The target was a RidA family protein from Pseudomonadota, possibly a single domain of it.

Target sequence: MSDIQYVETSPRYSKAVIHGDTVYLAGQVADDPGGTVQDQMRQILAQIDALLARCGTDKSRLLSAMVLLKDMRDLEAINPLWDAWVVPGRAPTRTPSEARLALPGYLVEVQVTAAR
Starting design, an antibody's heavy and light variable domains, each numbered sequentially from its first residue: VH: QVQLQQSDAELVKPGASVKISCKASGYISLYYSMHWVKQKPEQGLEWIGYIFPSDGDTKYNEKFKGKATLTADKSSSTAYMQLNSLTSEDSAVYFCKMGFSDYWGQGTTLTVSS VL: DIVMTQSQKFMSTSLGNRVSVTCKASQNIYKFLAWFQQKPGQSPKTLIYSTSFRYSGVPDRFTGSGSGTDFTLTINNVQSEDLAEYFCQQSLNLPKTFGGGTKLEIK

Predicted starting complex, target first:
């Protein structure tokens, strides 16, 4: 019996996958990447909120986060946005790293997992 | 679920100003964006700009700078668009739309008539 | 500004048929393209984002494809409720821009 659910799929991948009590989100990039790294980060955090809600959970149940930056020097620029967004006492594990992202214009990408 | 409720239709004279509201209700992310779109009969859609109510940061289509001013009241989850120096070319339906969503307001019809 | 062109302003079809609405960008927009449906007297509705992702609740008979400058919305097994105007929109660069729209009629 399968307990895997796929949320908002394309032929290549799903935006979220639910297995048992755990939700896995695809790495989120800004829908409108024409702005600053802060502009992109705000969009990403709102996208995560929306996708978690569609999976029946929320950011108070985050488990892990990977923050990928085109330029690691931007970490200080996005940290205030992250700090204001996380639920006090319930911040997930977080790994920031530098990476060449999938398309030009992406400055930041965030992947999270959450409990259901 | 999120619902976006816009203010009522407006009939105004040329040269006046109008302020259209868009109130969001339901679950709302801290960093949601609110976009504004103009639609005239027999014409396409035009993107006006967006605002992040969390800190008031805005981006405008250059065509609408000086015409439109986007503001927000974070505590009431309400975004506003003020349109200044109205002419008949401003007669249109104006929509608000939450970014990364299918949540659209119902539209506000603006008629500028002498 | 990036110009989005929908060359067919009107299309007519029958129930159960397959139709394709096309959209062309004036420059490479990679996958930054969305499709909207607008029924008469209603607000637009998001169908497809990032070229091929159906928004939650959109029937699987709507599919999006393309990349670069040429994009297609395909409607399989057209239903009577698909009577609407369809717009593409790019989000790569500000200002965000829309195609001129394609009105689908069902005979």
């Amino acid at each position: 019996m399968s307990d895997i659910q796929y949320v908002e799929t394309s032929p290549r991948y799903s935006k979220a996958v639910i297995h048992g009590d755990t939700v896995y989100l695809a790495g989120q990039v800004a829908d409108d990447p024409g702005g600053t790294v802060q502009d992109q980060m705000r969009q990403i955090l709102a996208q995560i909120d929306a996708l978690l809600a569609r999976c029946g959970t929320d950011k108070s149940r985050l488990l892990s986060a990977m923050v990928l930056l085109k330029d690691m020097r931007d970490l200080e620029a996005i940290n205030p946005l992250w700090d204001a967004w996380v639920v006090p006492g319930r911040a997930p594990t977080r790994t920031p790293s530098e990476a060449r992202l999938a398309l030009p214009g992406y400055l930041v990408e965030v992947q999270v997992t959450a409990a259901r | 679920q999120v619902q976006l409720q816009q203010s009522d239709a407006e009939l105004v004279k040329p040269g006046a100003s109008v302020k259209i509201s868009c109130k969001a209700s339901g679950y709302i992310s801290l960093y949601y964006s609110m976009h504004w779109v103009k639609q005239k009969p027999e014409q396409g859609l035009e993107w006006i700009g967006y605002i992040f109510p969390s800190d008031g940061d805005t981006k405008y289509n250059e065509k609408f700078k000086g015409k439109a001013t986007l503001t927000a009241d974070k505590s009431s989850s309400t975004a506003y668009m003020q349109l200044n120096s109205l002419t008949s070319e401003d007669s249109a339906v104006y929509f608000c739309k939450m970014g990364f969503s299918d949540y659209w307001g119902q539209g506000t019809t603006l008629t500028v008539s002498s | 500004d990036i110009v989005m062109t929908q060359s067919q302003k009107f299309m007519s079809t029958s129930l159960g048929n397959r139709v394709s609405v096309t959209c062309k960008a004036s420059q490479n927009i990679y996958k930054f393209l969305a499709w909207f449906q607008q029924k008469p007297g209603q607000s637009p509705k998001t169908l497809i984002y990032s070229t091929s992702f159906r928004y939650s609740g959109v029937p699987d008979r709507f599919t999006g494809s393309g990349s670069g400058t040429d994009f297609t919305l395909t409607i399989n097994n057209v239903q009577s409720e698909d009577l609407a105007e369809y717009f593409c929109q790019q989000s790569l660069n500000l200002p965000k821009t829309f195609g001129g729209g394609t009105k689908l009629e069902i005979k």

The structures and the verdicts here were all computed: a structure prediction model's interface score, not a laboratory assay, decided how each swap was labeled.

Trial 1 was heavy Tyr31 to Asp, and the swap was predicted to be strongly unfavorable for binding. Tyr31 sits in CDR-H1, the first heavy-chain loop. In the baseline its ring lay against the target's Arg42, Leu45, Leu81 and Trp85, and its side chain hydrogen-bonded to the backbone of Leu81. With Asp31 the model settled on no docking it could trust, so there were no new contacts to compare. A short, charged side chain probably could not replace an aromatic ring in such a greasy setting. The baseline stood.

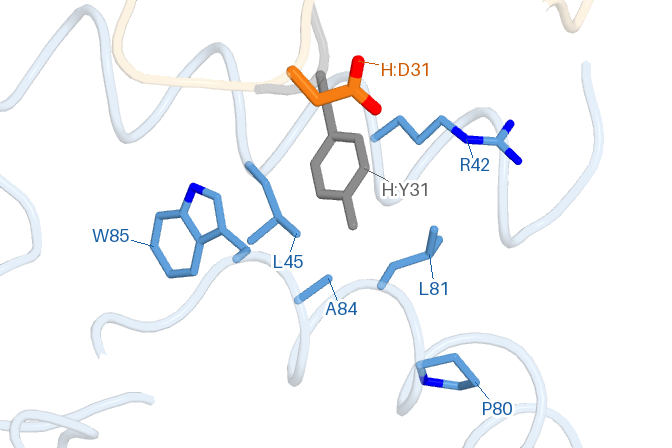
Close-up of heavy Tyr31 to Asp, laid onto the earlier design's pose, with the old side chain in gray, the new one in orange and target residues including Arg42, Leu45, Leu81 and Trp85 in blue. Throughout, dashed lines are the polar contacts of just the one model drawn; the description keeps to bonds found in a majority of the models.

Note on trial 2, heavy Phe52 to Arg: predicted binding went down by a large margin. Phe52, in CDR-H2, had rested on the target's Arg42 and Gln43. The Arg52 variant gave no dependable docked pose. The likeliest problem was charge, since the swap brought a second positive group toward Arg42 and gave up the flat aromatic face that had covered it. The baseline was kept.

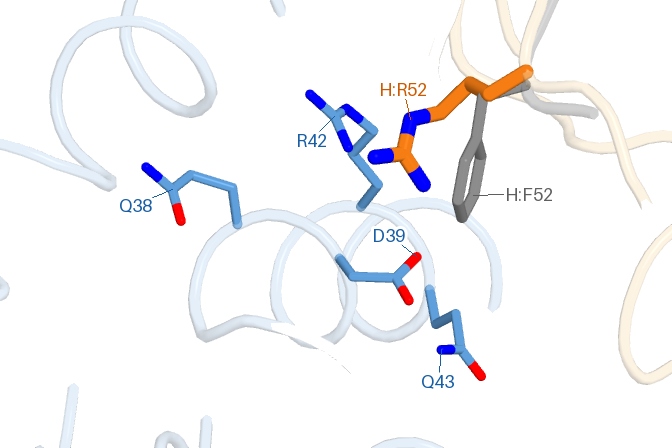
Close-up of heavy Phe52 to Arg, laid onto the earlier design's pose, with target residues Gln38, Asp39, Arg42 and Gln43.

In trial 3 the light Phe53 to Asn change seemed, by prediction, to hurt. Phe53, in CDR-L2, had leaned on the target's Thr9, Ser10, Tyr13 and Lys15; Asn53 held no lasting contact with the target. Nearby, light Tyr55 lost its hydrogen bond and packing with Arg54, and light Ser56 lost Glu8. Light Tyr49 gained a hydrogen bond to Lys15, and light Leu94 a contact with Gly34. A small polar side chain probably could not supply the surface that Phe had offered. The swap was dropped.

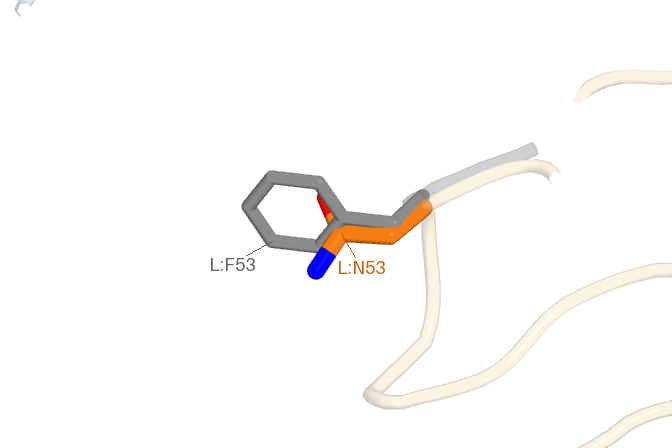
Close-up of light Phe53 to Asn, with the old binder laid onto the new pose and no target residue close enough to be drawn.

Trial 4 returned to that position with light Phe53 to Tyr, which was predicted to be unfavorable for binding. Tyr53 kept an aromatic ring but touched only Ser10 among its former neighbors. Light Tyr55 again let go of Arg54, and heavy Leu30 lost Ala84, while light Lys31 picked up Leu103. The added hydroxyl may have suited this patch less well than plain Phe, though the model did not show why the ring moved. The baseline did not change.

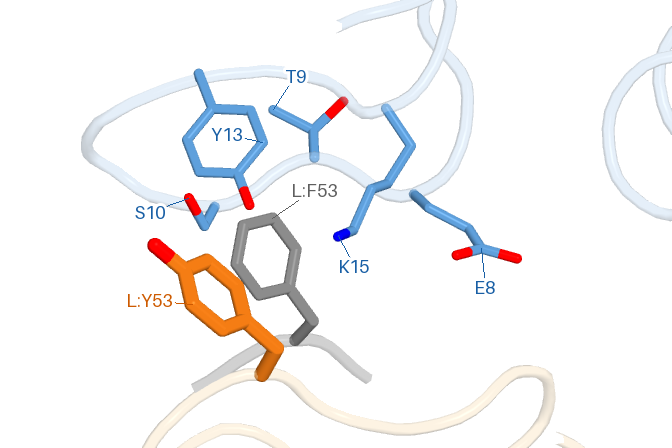
Close-up of light Phe53 to Tyr, with target residues Glu8, Thr9, Ser10, Tyr13 and Lys15.

Note on trial 5, heavy Phe100 to Thr with light Leu92 to Asn: predicted binding went up plainly. Phe100, in CDR-H3, had rested on the target's Gln47 and Leu51; Thr100 kept only Gln47. In CDR-L3, Asn92 grazed Pro33 and Gly34 just as Leu92 had. Light Ser91 gained a hydrogen bond to Asp32 and light Leu94 a contact with Gly34, while heavy Leu30 lost Ala84 and light Tyr55 lost Arg54. These mixed contacts did not explain the gain, and the swaps were never separated, so neither could claim it. Both entered the new baseline.

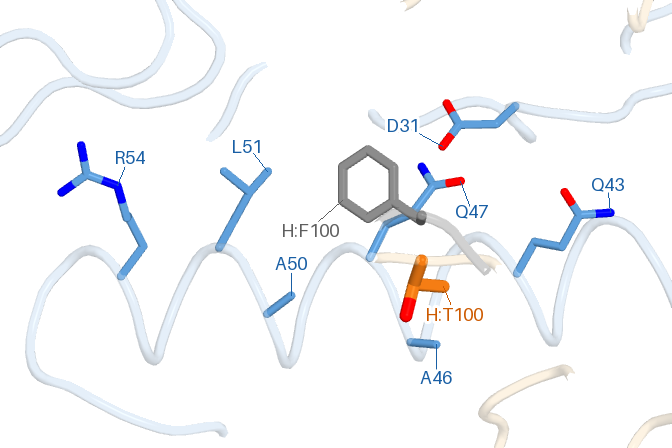
Close-up of heavy Phe100 to Thr, with target residues including Asp31, Gln47, Ala50 and Leu51.

In trial 6 the paired change of heavy Tyr31 to Leu and light Phe32 to Tyr seemed, by prediction, to hurt badly. Tyr31 still held its place among Arg42, Leu45, Leu81 and Trp85, and light Phe32, in CDR-L1, lay against the target's Pro33, Leu103 and Tyr106. The model placed neither new residue with confidence. Leu31 was oily but had no ring and no hydroxyl, which may have been the larger loss, though the pair left that open. The baseline stood.

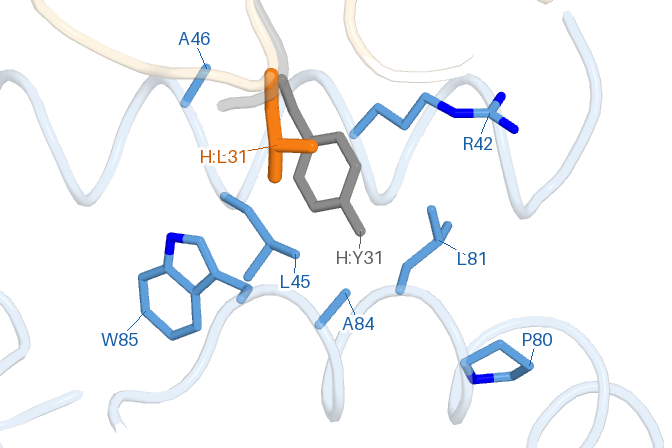
Close-up of heavy Tyr31 to Leu, with target residues including Arg42, Leu45, Leu81 and Trp85.

Trial 7 paired heavy Tyr31 to Val with light Leu94 to His, and the combination was predicted to be strongly unfavorable for binding. Leu94, in CDR-L3, had touched the target's Gly34. Once more no trustworthy pose came back. Val31 was smaller still than Leu and equally unable to replace Tyr's ring or its hydrogen bond, a plausible cause, but the part played by His94 was not isolated. Neither swap was carried forward.

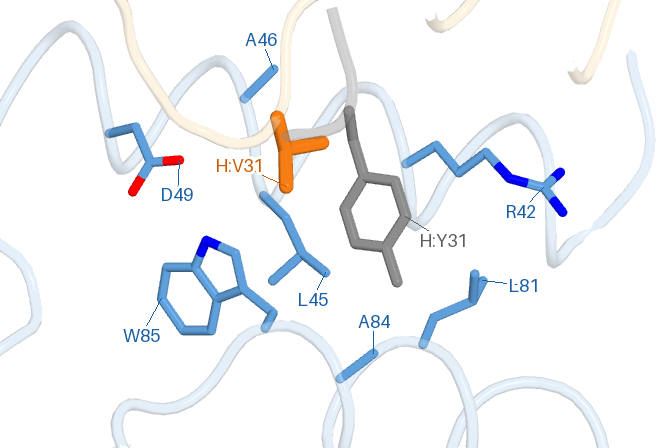
Close-up of heavy Tyr31 to Val, with target residues including Arg42, Leu45, Leu81 and Trp85.

Note on trial 8, light Ser56 to Glu: predicted binding stayed about where it was. Ser56, in CDR-L2, had only brushed the target's Arg54, whereas Glu56 lay against it and formed a salt bridge. The new attraction may have been offset by the cost of pulling water away from both charges. With no predicted advantage, the baseline kept Ser56.

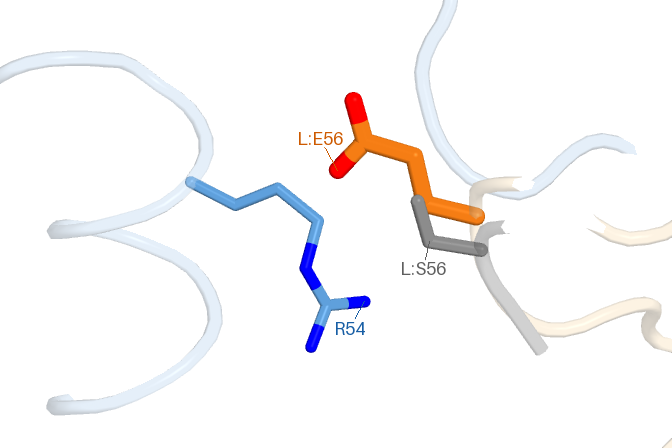
Close-up of light Ser56 to Glu, with target residue Arg54.

In trial 9 the heavy Ser29 to Asn change seemed, by prediction, to hurt. Ser29, in CDR-H1, had nestled against the target's Ala46 and Asp49 and hydrogen-bonded to Asp49. Asn29 merely skimmed both, and the hydrogen bond was gone. Heavy Tyr50 gained packing on Asp39, but heavy Phe52 lost Gln43 and light Tyr49 lost Glu8 and Lys15. The bulkier Asn probably fitted this close spot less well than Ser. The baseline was unchanged.

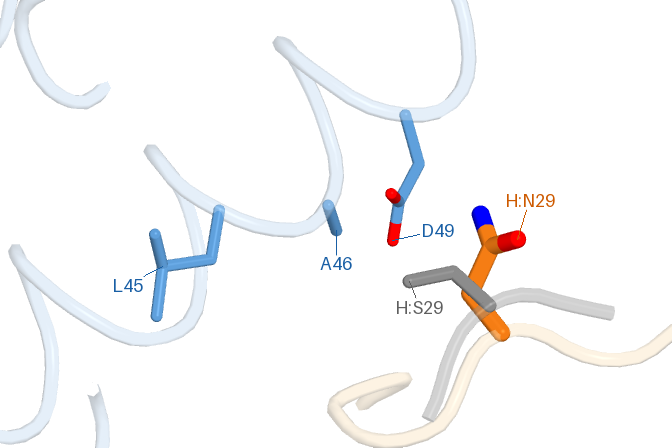
Close-up of heavy Ser29 to Asn, with target residues Leu45, Ala46 and Asp49.

Trial 10 combined heavy Tyr50 to Thr with heavy Asp55 to Glu, both in CDR-H2, and was predicted to be unfavorable for binding. Glu55 preserved the salt bridge that Asp55 had made with the target's Arg42. Thr50 made no steady contact, whereas Tyr50 had hydrogen-bonded to Asp39. The visible loss was therefore at position 50, probably because Thr was too short, though the swaps were not tested apart. Both were set aside.

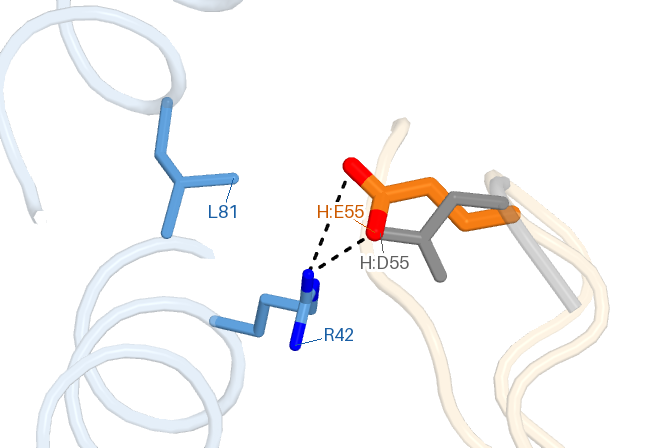
Close-up of heavy Asp55 to Glu, with target residues Arg42 and Leu81.

Note on trial 11, light Lys96 to Gln: predicted binding went up plainly. Lys96, in CDR-L3, had packed against the target's Asp32 and formed a salt bridge with it; Gln96 only grazed it. Heavy Tyr50 gained packing on Asp39, while heavy Phe52 lost Gln43, light Tyr49 lost its packing on Lys15 and light Phe53 lost Ser10. On contacts alone this should have looked like a step back, so the improvement remained unexplained. Gln96 joined the baseline.

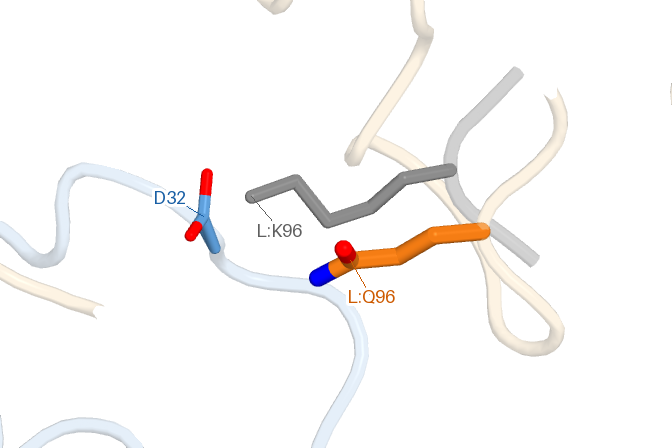
Close-up of light Lys96 to Gln, with target residue Asp32.

In trial 12 the paired change of heavy Tyr31 to Phe and heavy Tyr50 to Asp seemed, by prediction, to hurt badly. Phe31 kept all of Tyr's packing on Arg42, Leu45, Leu81 and Trp85 but lost the hydrogen bond to Leu81's backbone. Asp50 lost both the hydrogen bond and the packing that Tyr50 had made with the target's Asp39, and heavy Phe52 lost Asp39 too. Placing an acid near Asp39 probably invited repulsion, but the damage could not be divided between the swaps. The baseline stood.

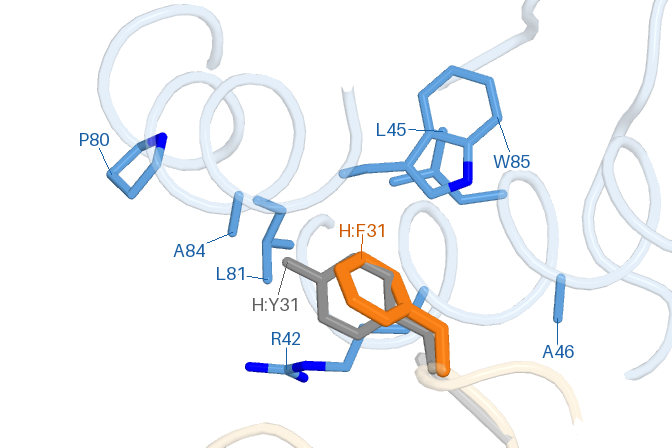
Close-up of heavy Tyr31 to Phe, with target residues including Arg42, Leu45, Leu81 and Trp85.

Trial 13 joined heavy Asp55 to Leu with light Tyr30 to Trp, and was predicted to be strongly unfavorable for binding. Trp30, in CDR-L1, kept Tyr30's contacts with the target's Leu103 and Pro104. Leu55 gave up the salt bridge to Arg42 and only skimmed Arg42 and Leu81. Heavy Lys59 also lost its salt bridge with Asp39, although heavy Asp57 no longer crowded that like-charged residue. The missing negative charge opposite Arg42 was the likelier cause, but the pair did not prove it. Neither swap was kept.

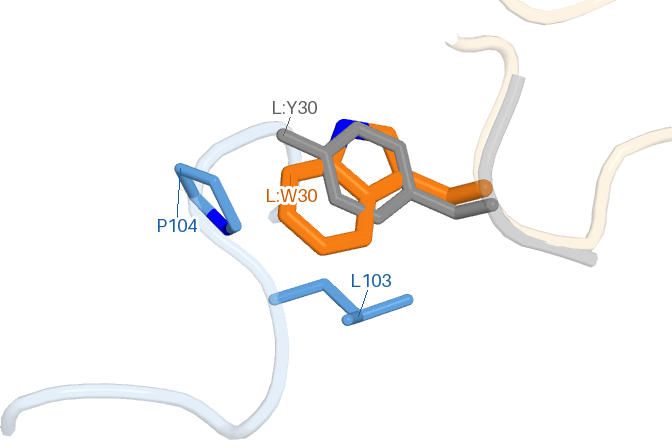
Close-up of light Tyr30 to Trp, with target residues Leu103 and Pro104.

Note on trial 14, light Phe53 to Leu with light Ser91 to Asp: predicted binding went down by a large margin. By this stage Phe53 only grazed the target's Tyr13, while Ser91, in CDR-L3, packed against Asp32 and hydrogen-bonded to it. No reliable pose emerged for the variant. An acid at position 91 would probably have been repelled by Asp32, though Leu53 may have contributed. The baseline held.

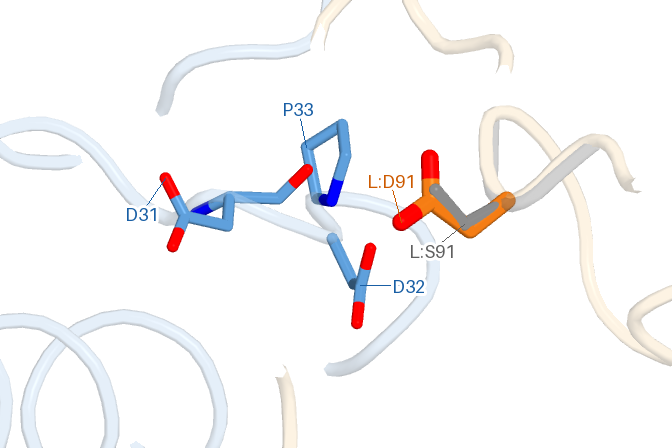
Close-up of light Ser91 to Asp, laid onto the earlier design's pose, with target residues Asp31, Asp32 and Pro33.

In trial 15 the heavy Ser54 to Val change seemed, by prediction, to help plainly. Position 54, in CDR-H2, had no steady target contact before or after. Heavy Tyr31 shifted instead: it touched Ala46 rather than Leu81, and its hydrogen bond moved from the backbone of Leu81 to that of Trp85. Whether that shift produced the gain was unclear from the contacts. Val54 entered the baseline.

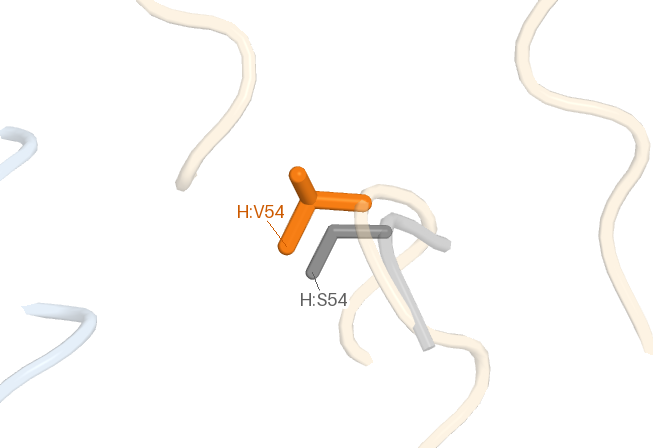
Close-up of heavy Ser54 to Val, with no target residue close enough to be drawn.

Trial 16, heavy Asp57 to Tyr, was predicted to be unfavorable for binding. Asp57, in CDR-H2, had formed a salt bridge with the target's Arg42 despite sitting close to the like-charged Asp39. Tyr57 packed on both residues but could not replace the salt bridge. Heavy Lys59 lost its own salt bridge with Asp39, and heavy Phe52 its packing there. Losing these charge pairs probably outweighed the relief of removing an acid from Asp39's side. Asp57 stayed.

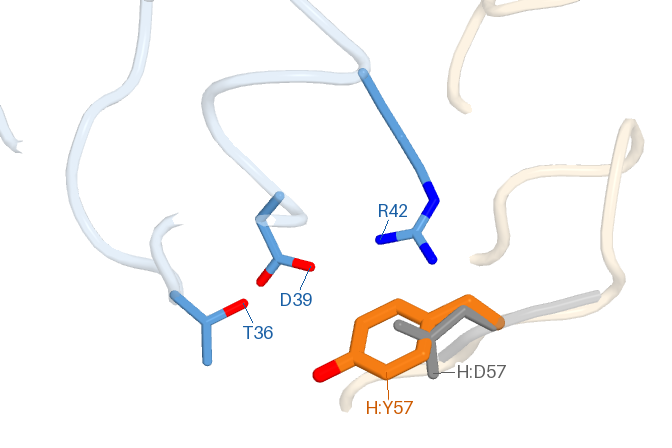
Close-up of heavy Asp57 to Tyr, with target residues Thr36, Asp39 and Arg42.

Note on trial 17, light Tyr49 to Phe: predicted binding stayed about where it was. Tyr49, a framework residue, had hydrogen-bonded to the target's Lys15; Phe49 only brushed it. That hydrogen bond probably contributed little on balance. Tyr49 was retained.

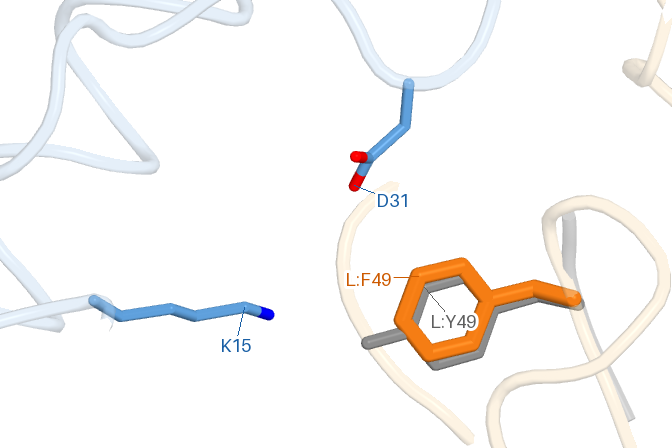
Close-up of light Tyr49 to Phe, with target residues Lys15 and Asp31.

The best design was therefore the baseline from trial 15, carrying heavy Ser54 to Val and Phe100 to Thr, and light Leu92 to Asn and Lys96 to Gln. It was predicted to be far better than the start.

Final design: VH: QVQLQQSDAELVKPGASVKISCKASGYISLYYSMHWVKQKPEQGLEWIGYIFPVDGDTKYNEKFKGKATLTADKSSSTAYMQLNSLTSEDSAVYFCKMGTSDYWGQGTTLTVSS VL: DIVMTQSQKFMSTSLGNRVSVTCKASQNIYKFLAWFQQKPGQSPKTLIYSTSFRYSGVPDRFTGSGSGTDFTLTINNVQSEDLAEYFCQQSNNLPQTFGGGTKLEIK

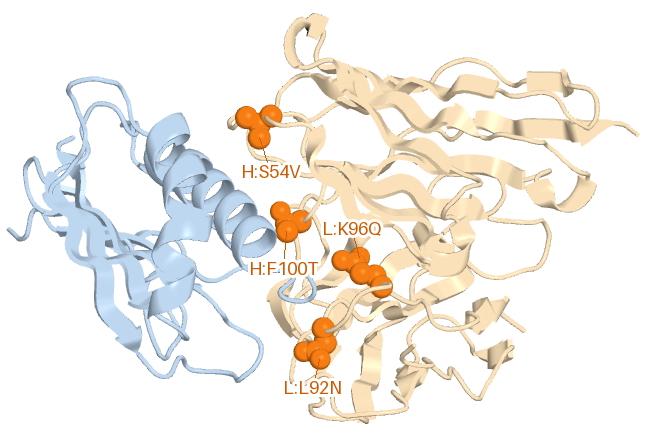
The whole final complex, with the target in pale blue, the binder in pale orange and the side chains that differ from the start as orange spheres.

The predictions favored a binder built around heavy Tyr31, set among Arg42, Leu45, Ala46 and Trp85. Asp failed there alone, and Leu, Val and Phe failed in pairs, so both the ring and the hydroxyl looked worth keeping, the latter with less certainty. Heavy Phe52 suited the neighboring surface, where a positive Arg did badly. Acids at heavy 55 and 57 answered Arg42, while heavy Tyr50 and Lys59 engaged Asp39. Heavy 29 favored a small polar Ser.

On the light chain, Phe53 outdid every replacement tried, though Leu was tested only in a pair and Phe53's own contacts had thinned by then. Ser91 suited Asp32 as a small, neutral partner. Light 49 and 56 looked tolerant, and an added salt bridge at 56 brought no predicted gain. Neutral Gln at light 96 and Val at heavy 54 were favored for reasons the contacts left unclear, as was the joint change at heavy 100 and light 92. The predictions advised against shrinking or charging heavy 31, putting positive charge beside Arg42, and, more tentatively, placing new acids near Asp32 or Asp39.